Bacterial NusB, a transcription antitermination factor, presents a chemically mixed site: aromatic and aliphatic side chains lie among amides, charged groups and exposed backbone. A binder must cover the nonpolar surface without leaving the polar groups unpartnered. The starting binder is an 86-residue miniprotein that meets the site with two helices.

Target sequence: MMKKSPSSKARRSAARLMAVQAVYQMFMNGHDSKSIVEEYLQHRSGMDVEGEEMIKPDPDLFQTLTNGVAQHRAELEKIIKAARAGREDEQKAKTELLLGAVLFCGAYELKFHQDIDFPIIISDYLEVSKAFYDGKEPALVNAVLDKVRQAVRA

Starting binder: SSERERRKRRIRREQKRLKFQIEWFKESIAYDQRLLAKLRARLAAGEDPEETRKQIARNLDALQVHEDALADVERQLREVDEEDRQ

Structure prediction before any mutation:
């Protein structure tokens, strides 16, 4: 049986994970998306959500997500805030930034990648959140992104 | 289905999650360190010194957060590994 190359789906999922980390670092470190994208493409290897295999992310999707979130940050923040109303947690500021990065990337794709079926988008960002959180946060991600979907994908 | 098998599956899931987080925080630390090196070179060259100093301070804070998180996740993994041996 021949060993398979990573699927296009797997490379796109890895790109979403890498974009979440890049957006998190954009928020945490305060640097522009172009510099972060260049640094990541030069120095980072891919990994899946479970961390067992090195999968090279789709570089076009990674760049689109990271730069797109930066470009539309204020708009996405407004959409997320509305979808998240009544679901805020008392968490450490750094935990909130990572959760925010997941929501920003998910919201961006729901709004601007309307050619991609929303269950694919929501499922991937739910899986990213499960890699970091073992509490209520994955359920929060799922609920918030579904409300974003309702708002942007009539 | 035995309690032993359910415990083993939970432990394996926890080990996977913690190992992923270890790699995530190691990559974050590497990014912080590379960025700090670039910012220090900018400061030495006299480029926008007030803003560059603010960015250095912010990134030193980020590095500390990520180093603390890595240490905590490594401790958790050691605890799960010890539980696995019981």

All structures are computed, and every effect on binding is estimated from those models rather than measured. Swaps always refer to the binder. Each design is built on and compared with the reference, the best design up to that point.

## Design 1: S28V+A69I

S28V+A69I is predicted to stabilize the complex. In helix 1, binder S28 hydrogen bonds to target Q21 and Q25, whereas valine rests against both and has a backbone hydrogen bond to Q25. In helix 2, I69 grazes target Y24, where alanine had no lasting contact, and binder V65 now meets target M28. Added nonpolar contact may explain the gain, though neither swap is isolated. This design becomes the reference.

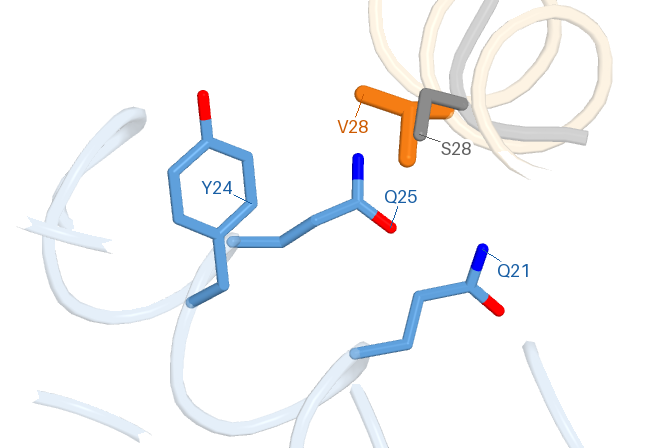
S28V beside target Q21, Y24 and Q25, with the old side chain in gray, the new one in orange and target residues in blue. Throughout, dashed lines are the polar contacts of just the one model drawn; the text counts only contacts that most of the models share.

## Design 2: R17L+Q21I

With R17L+Q21I, predicted affinity falls sharply. In helix 1, binder R17 skims target K130 through D134, while leucine meets only A131. Isoleucine at 21 keeps contact with target F132 and adds L17, but cannot make glutamine's hydrogen bond to the target A131 backbone. The binder shifts, and its E27 loses a salt bridge to target R44. Both swaps are dropped.

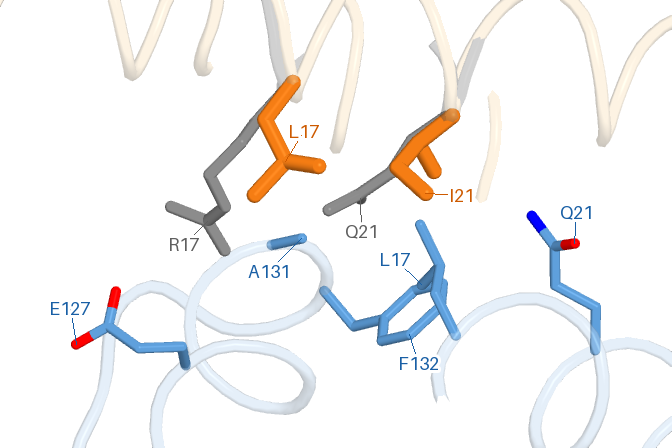
R17L+Q21I near target L17, Q21, E127, A131 and F132, with the old binder superimposed on the new pose.

## Design 3: R34Q+A62V

R34Q+A62V leaves computed binding about level. Binder R34, in helix 1, gives up a salt bridge to target E39 and contact with H43, while valine at 62 in helix 2 sits more firmly against target M28. The effects may be small or may cancel. The reference stays.

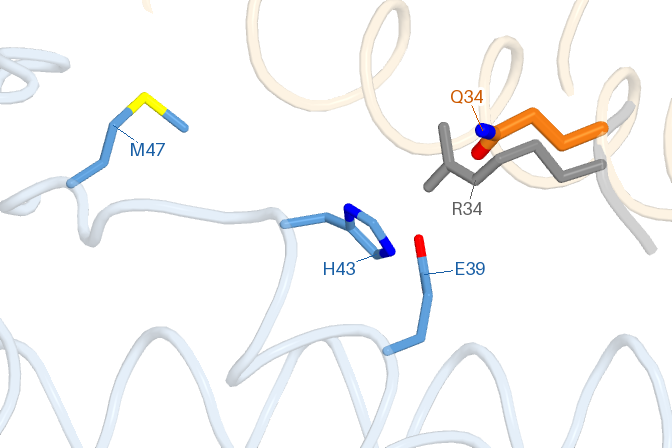
R34Q with target E39, H43 and M47.

## Design 4: Q21Y+N59M

Q21Y+N59M is predicted to destabilize the complex severely. Tyrosine reaches target L98 and F132 but forfeits the bond to the A131 backbone. In helix 2, methionine still touches target N29, without asparagine's hydrogen bonds to its side chain and backbone. The links from binder E27 to target R44 and binder D32 to target N29 also disappear. These polar losses probably outweigh the added bulk, and the pair is discarded.

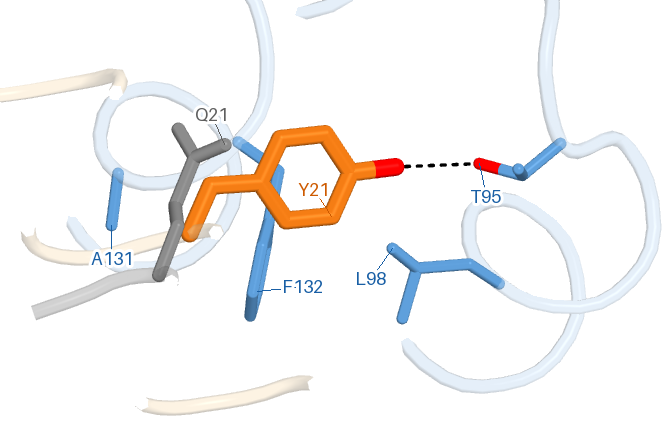
Q21Y among target T95, L98, A131 and F132.

## Design 5: Q21T

Computed binding goes down with Q21T. Like glutamine, threonine hydrogen bonds to the target A131 backbone and lies against F132, so the contacts do not explain the decline. The reference keeps glutamine.

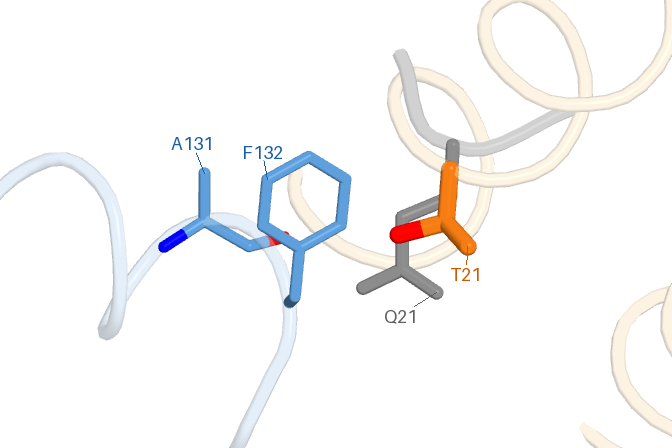
Q21T next to target A131 and F132.

## Design 6: F25I+R58M

Predicted affinity drops steeply for F25I+R58M. Binder F25, in helix 1, leans on target F132, whereas isoleucine finds no lasting partner. In helix 2, methionine stays beside target N29 but lacks arginine's hydrogen bonds to the backbone of target F27 and M28. Binder E27 also loses its salt bridge. Either swap could be responsible, and neither is kept.

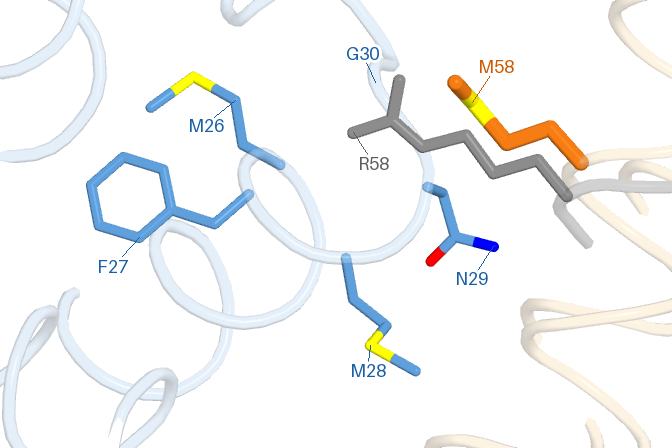
R58M alongside target M26, F27, M28, N29 and G30.

## Design 7: V28Y+R58L

V28Y+R58L sends computed binding far down. Tyrosine touches target Q21, Y24 and Q25 and hydrogen bonds to the Q21 backbone, but binder W24 loses contact with target Y24, which suggests crowding. Leucine at 58 makes none of arginine's bonds to the target backbone. The reference is unchanged.

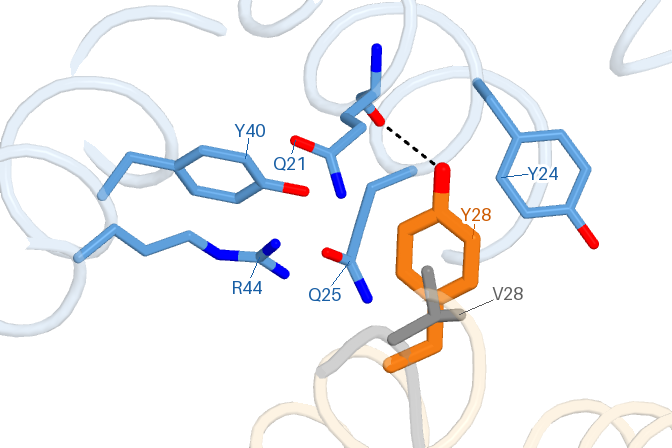
V28Y amid target Q21, Y24, Q25, Y40 and R44.

## Design 8: W24N+R34T

For W24N+R34T, the predicted destabilization is large. Binder W24, in helix 1, spans target Q21, Y24, L98 and F132. Asparagine retains only a hydrogen bond to Q21 and contact with F132. Threonine at 34 cannot form the salt bridge to target E39, and binder Q21 loses its bond to target A131. Since design 3 tolerates losing that bridge, the missing indole is the likelier cause. Both swaps are set aside.

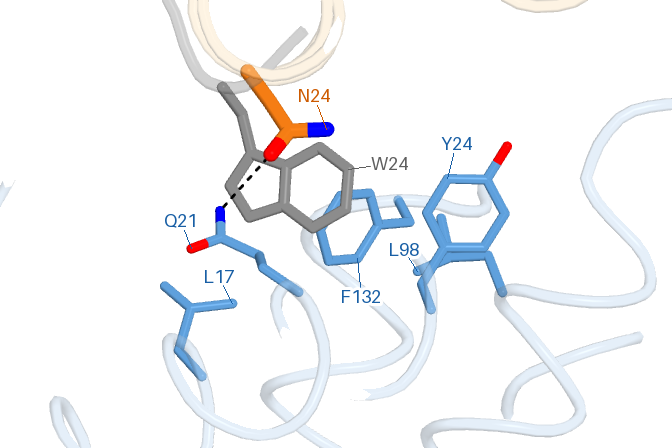
W24N facing target L17, Q21, Y24, L98 and F132.

## Design 9: R58I

Predicted affinity is essentially unchanged by R58I. Isoleucine keeps contact with target N29 and loses the backbone bonds to F27 and M28. Those bonds therefore look dispensable, which points toward F25I and V28Y in designs 6 and 7, although methionine and leucine need not behave like isoleucine. Arginine remains in the reference.

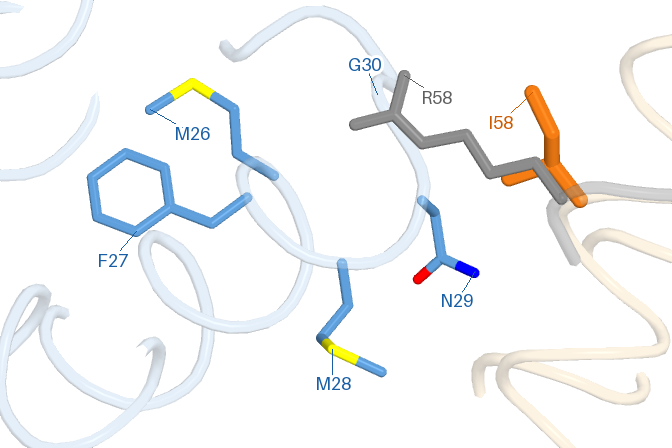
R58I alongside target M26, F27, M28, N29 and G30.

## Design 10: F25I+R34H

F25I+R34H is predicted to destabilize the complex strongly. Isoleucine again loses target F132, and histidine only brushes target E39. Hydrogen bonds from binder Y31 to target H31 and binder N59 to target N29 vanish too. F25I is shared with design 6, making it the main suspect. Neither swap carries forward.

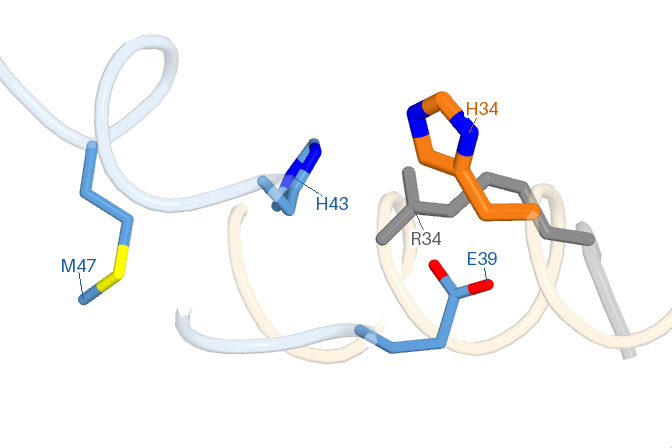
R34H with target E39, H43 and M47.

## Design 11: H66N

With H66N, in helix 2, predicted affinity rises. Asparagine preserves histidine's hydrogen bond and contact with target Y24 while releasing M28. Binder F25 and V28 now also meet target Y24, and binder D32 bonds to target Q25, although V28 loses its packing with target Q25 and binder N59 its hydrogen bond to target N29. The smaller amide may let helix 1 settle around the tyrosine. This design becomes the reference.

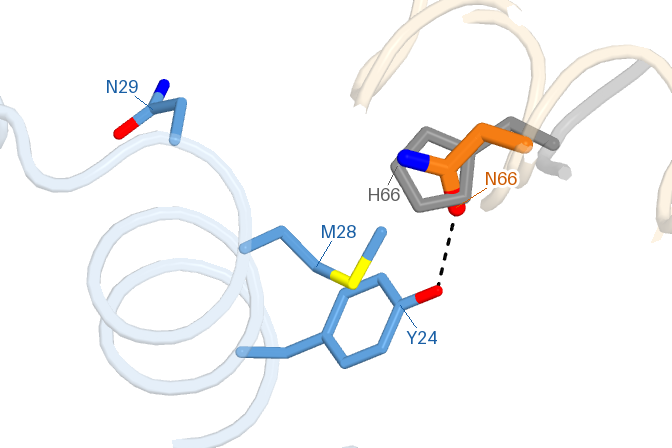
H66N near target Y24, M28 and N29.

## Design 12: F25M

F25M lowers computed binding greatly. Phenylalanine touches both target Y24 and F132, while methionine holds neither, and binder N66 also loses its packing with target Y24. Taken with the isoleucine designs, this single swap suggests that the position needs a flat aromatic ring and that hydrophobicity alone is insufficient. F25 stays.

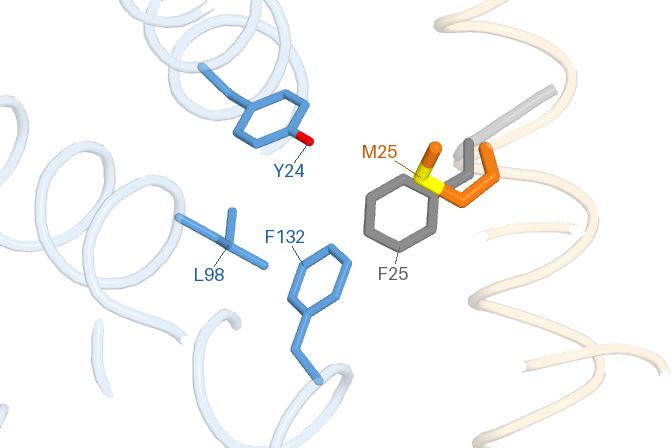
F25M near target Y24, L98 and F132.

## Design 13: V28W+I69Y

Predicted affinity falls heavily with V28W+I69Y. In the reference, binder V28 nestles against target Q21 and Y24, and binder I69 meets target T95. The new model has no reliable binding arrangement, so its contacts cannot be interpreted. Excess bulk at 28 would agree with design 7, but I69Y may contribute. Both are dropped.

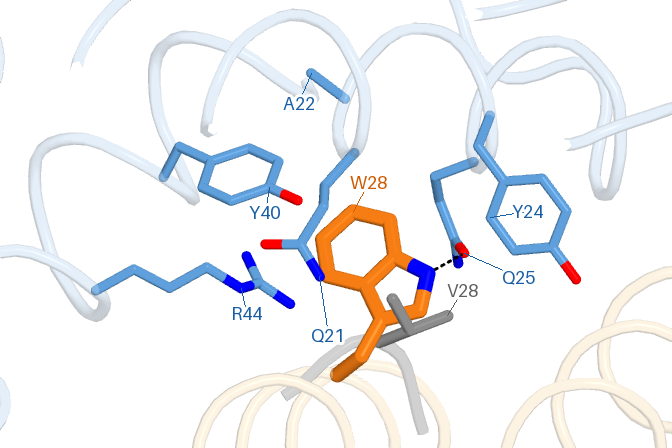
V28W with target Q21, A22, Y24, Q25, Y40 and R44.

## Design 14: F20Y+Y31K

Computed binding holds roughly steady with F20Y+Y31K, both in helix 1. Tyrosine at 20 keeps phenylalanine's contacts with target L17, M47, A131 and F132 and adds V49. Lysine at 31 loses target Q25, I36 and the bond to H31, but still lies along E39 and Y40 and bonds to the H43 backbone. Its long chain may partly replace the ring. The reference stands.

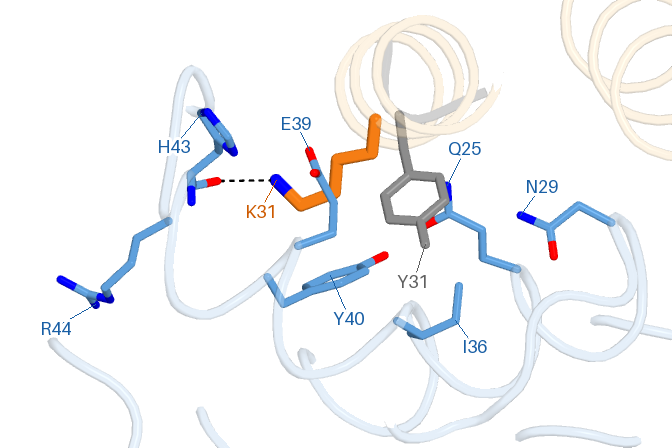
Y31K among target Q25, N29, I36, E39, Y40, H43 and R44.

## Design 15: A62K

A62K is predicted to destabilize the complex. Alanine fits against target M28 and N29, whereas lysine meets target H31 and the binder adopts a different pose. Given the tolerance of valine in design 3, a long, charged side chain probably does not fit here. Alanine is retained.

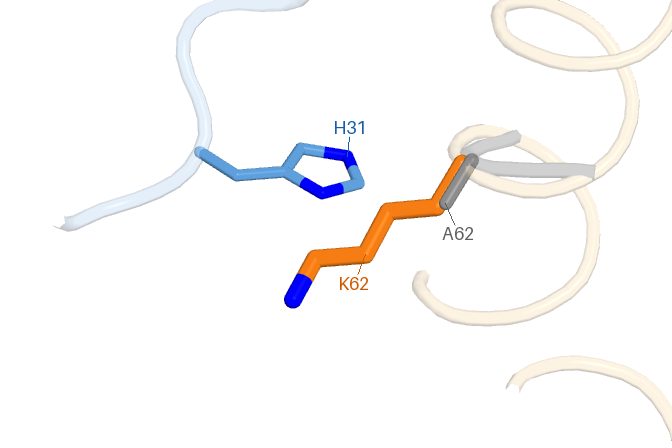
A62K and target H31, with the old binder superimposed on the new pose.

## Design 16: E3A+L35Y

E3A+L35Y makes little difference to predicted affinity. Both sites are in helix 1, and position 3 has no lasting target contact with either residue. Tyrosine at 35 keeps leucine's contact with target H31 and adds N29, without evident benefit. Neither swap is adopted.

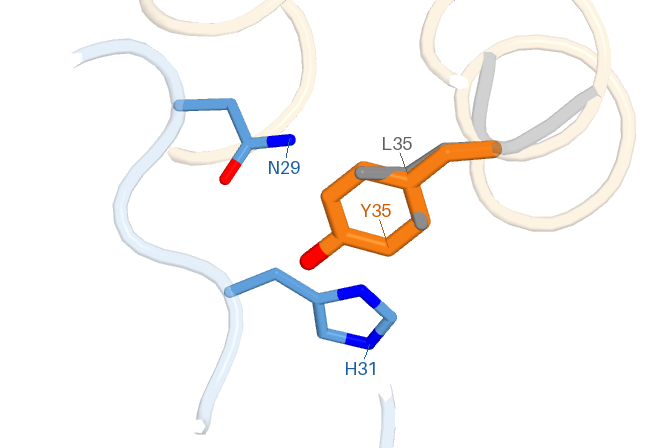
L35Y beside target N29 and H31.

## What the predictions favor

The best design is design 11, carrying S28V+A69I+H66N. Its interface is modelled with confidence, and its predicted binding is far better than that of the starting binder.

Final binder: SSERERRKRRIRREQKRLKFQIEWFKEVIAYDQRLLAKLRARLAAGEDPEETRKQIARNLDALQVNEDILADVERQLREVDEEDRQ

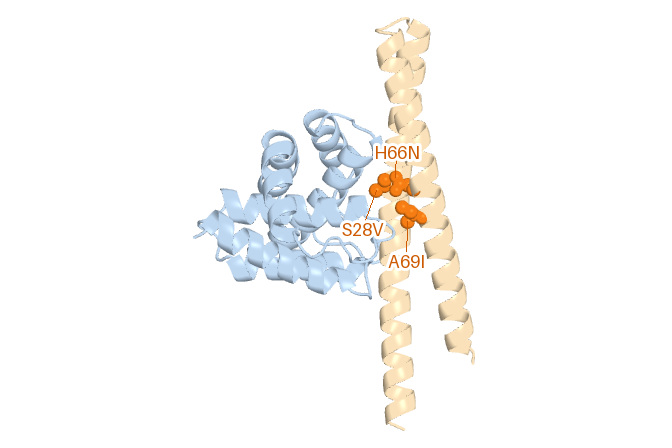
The final complex, with the target in pale blue, the binder in pale orange and side chains that differ from the start as orange spheres.

The predictions favor an aromatic core on helix 1. Binder F25 meets target Y24 and F132, W24 spans those residues and L98, and a ring at 20 covers target L17, M47, A131 and F132. Around the core, they favor glutamine at 21 for the target A131 and F132 backbone, compact valine at 28, a small residue at 62, asparagine at 66 for target Y24, and isoleucine at 69, whose benefit is seen only together with V28.

Binder R17, E27 and D32 supply polar links to target D134, R44 and N29 that are worth preserving, although none is tested alone. Positions 31, 34, 35 and 58 appear more permissive, mostly on the evidence of paired swaps. The models argue against nonaromatic residues at 25, replacing Q21, and lysine at 62, and less directly against shrinking W24 or placing large rings at 28.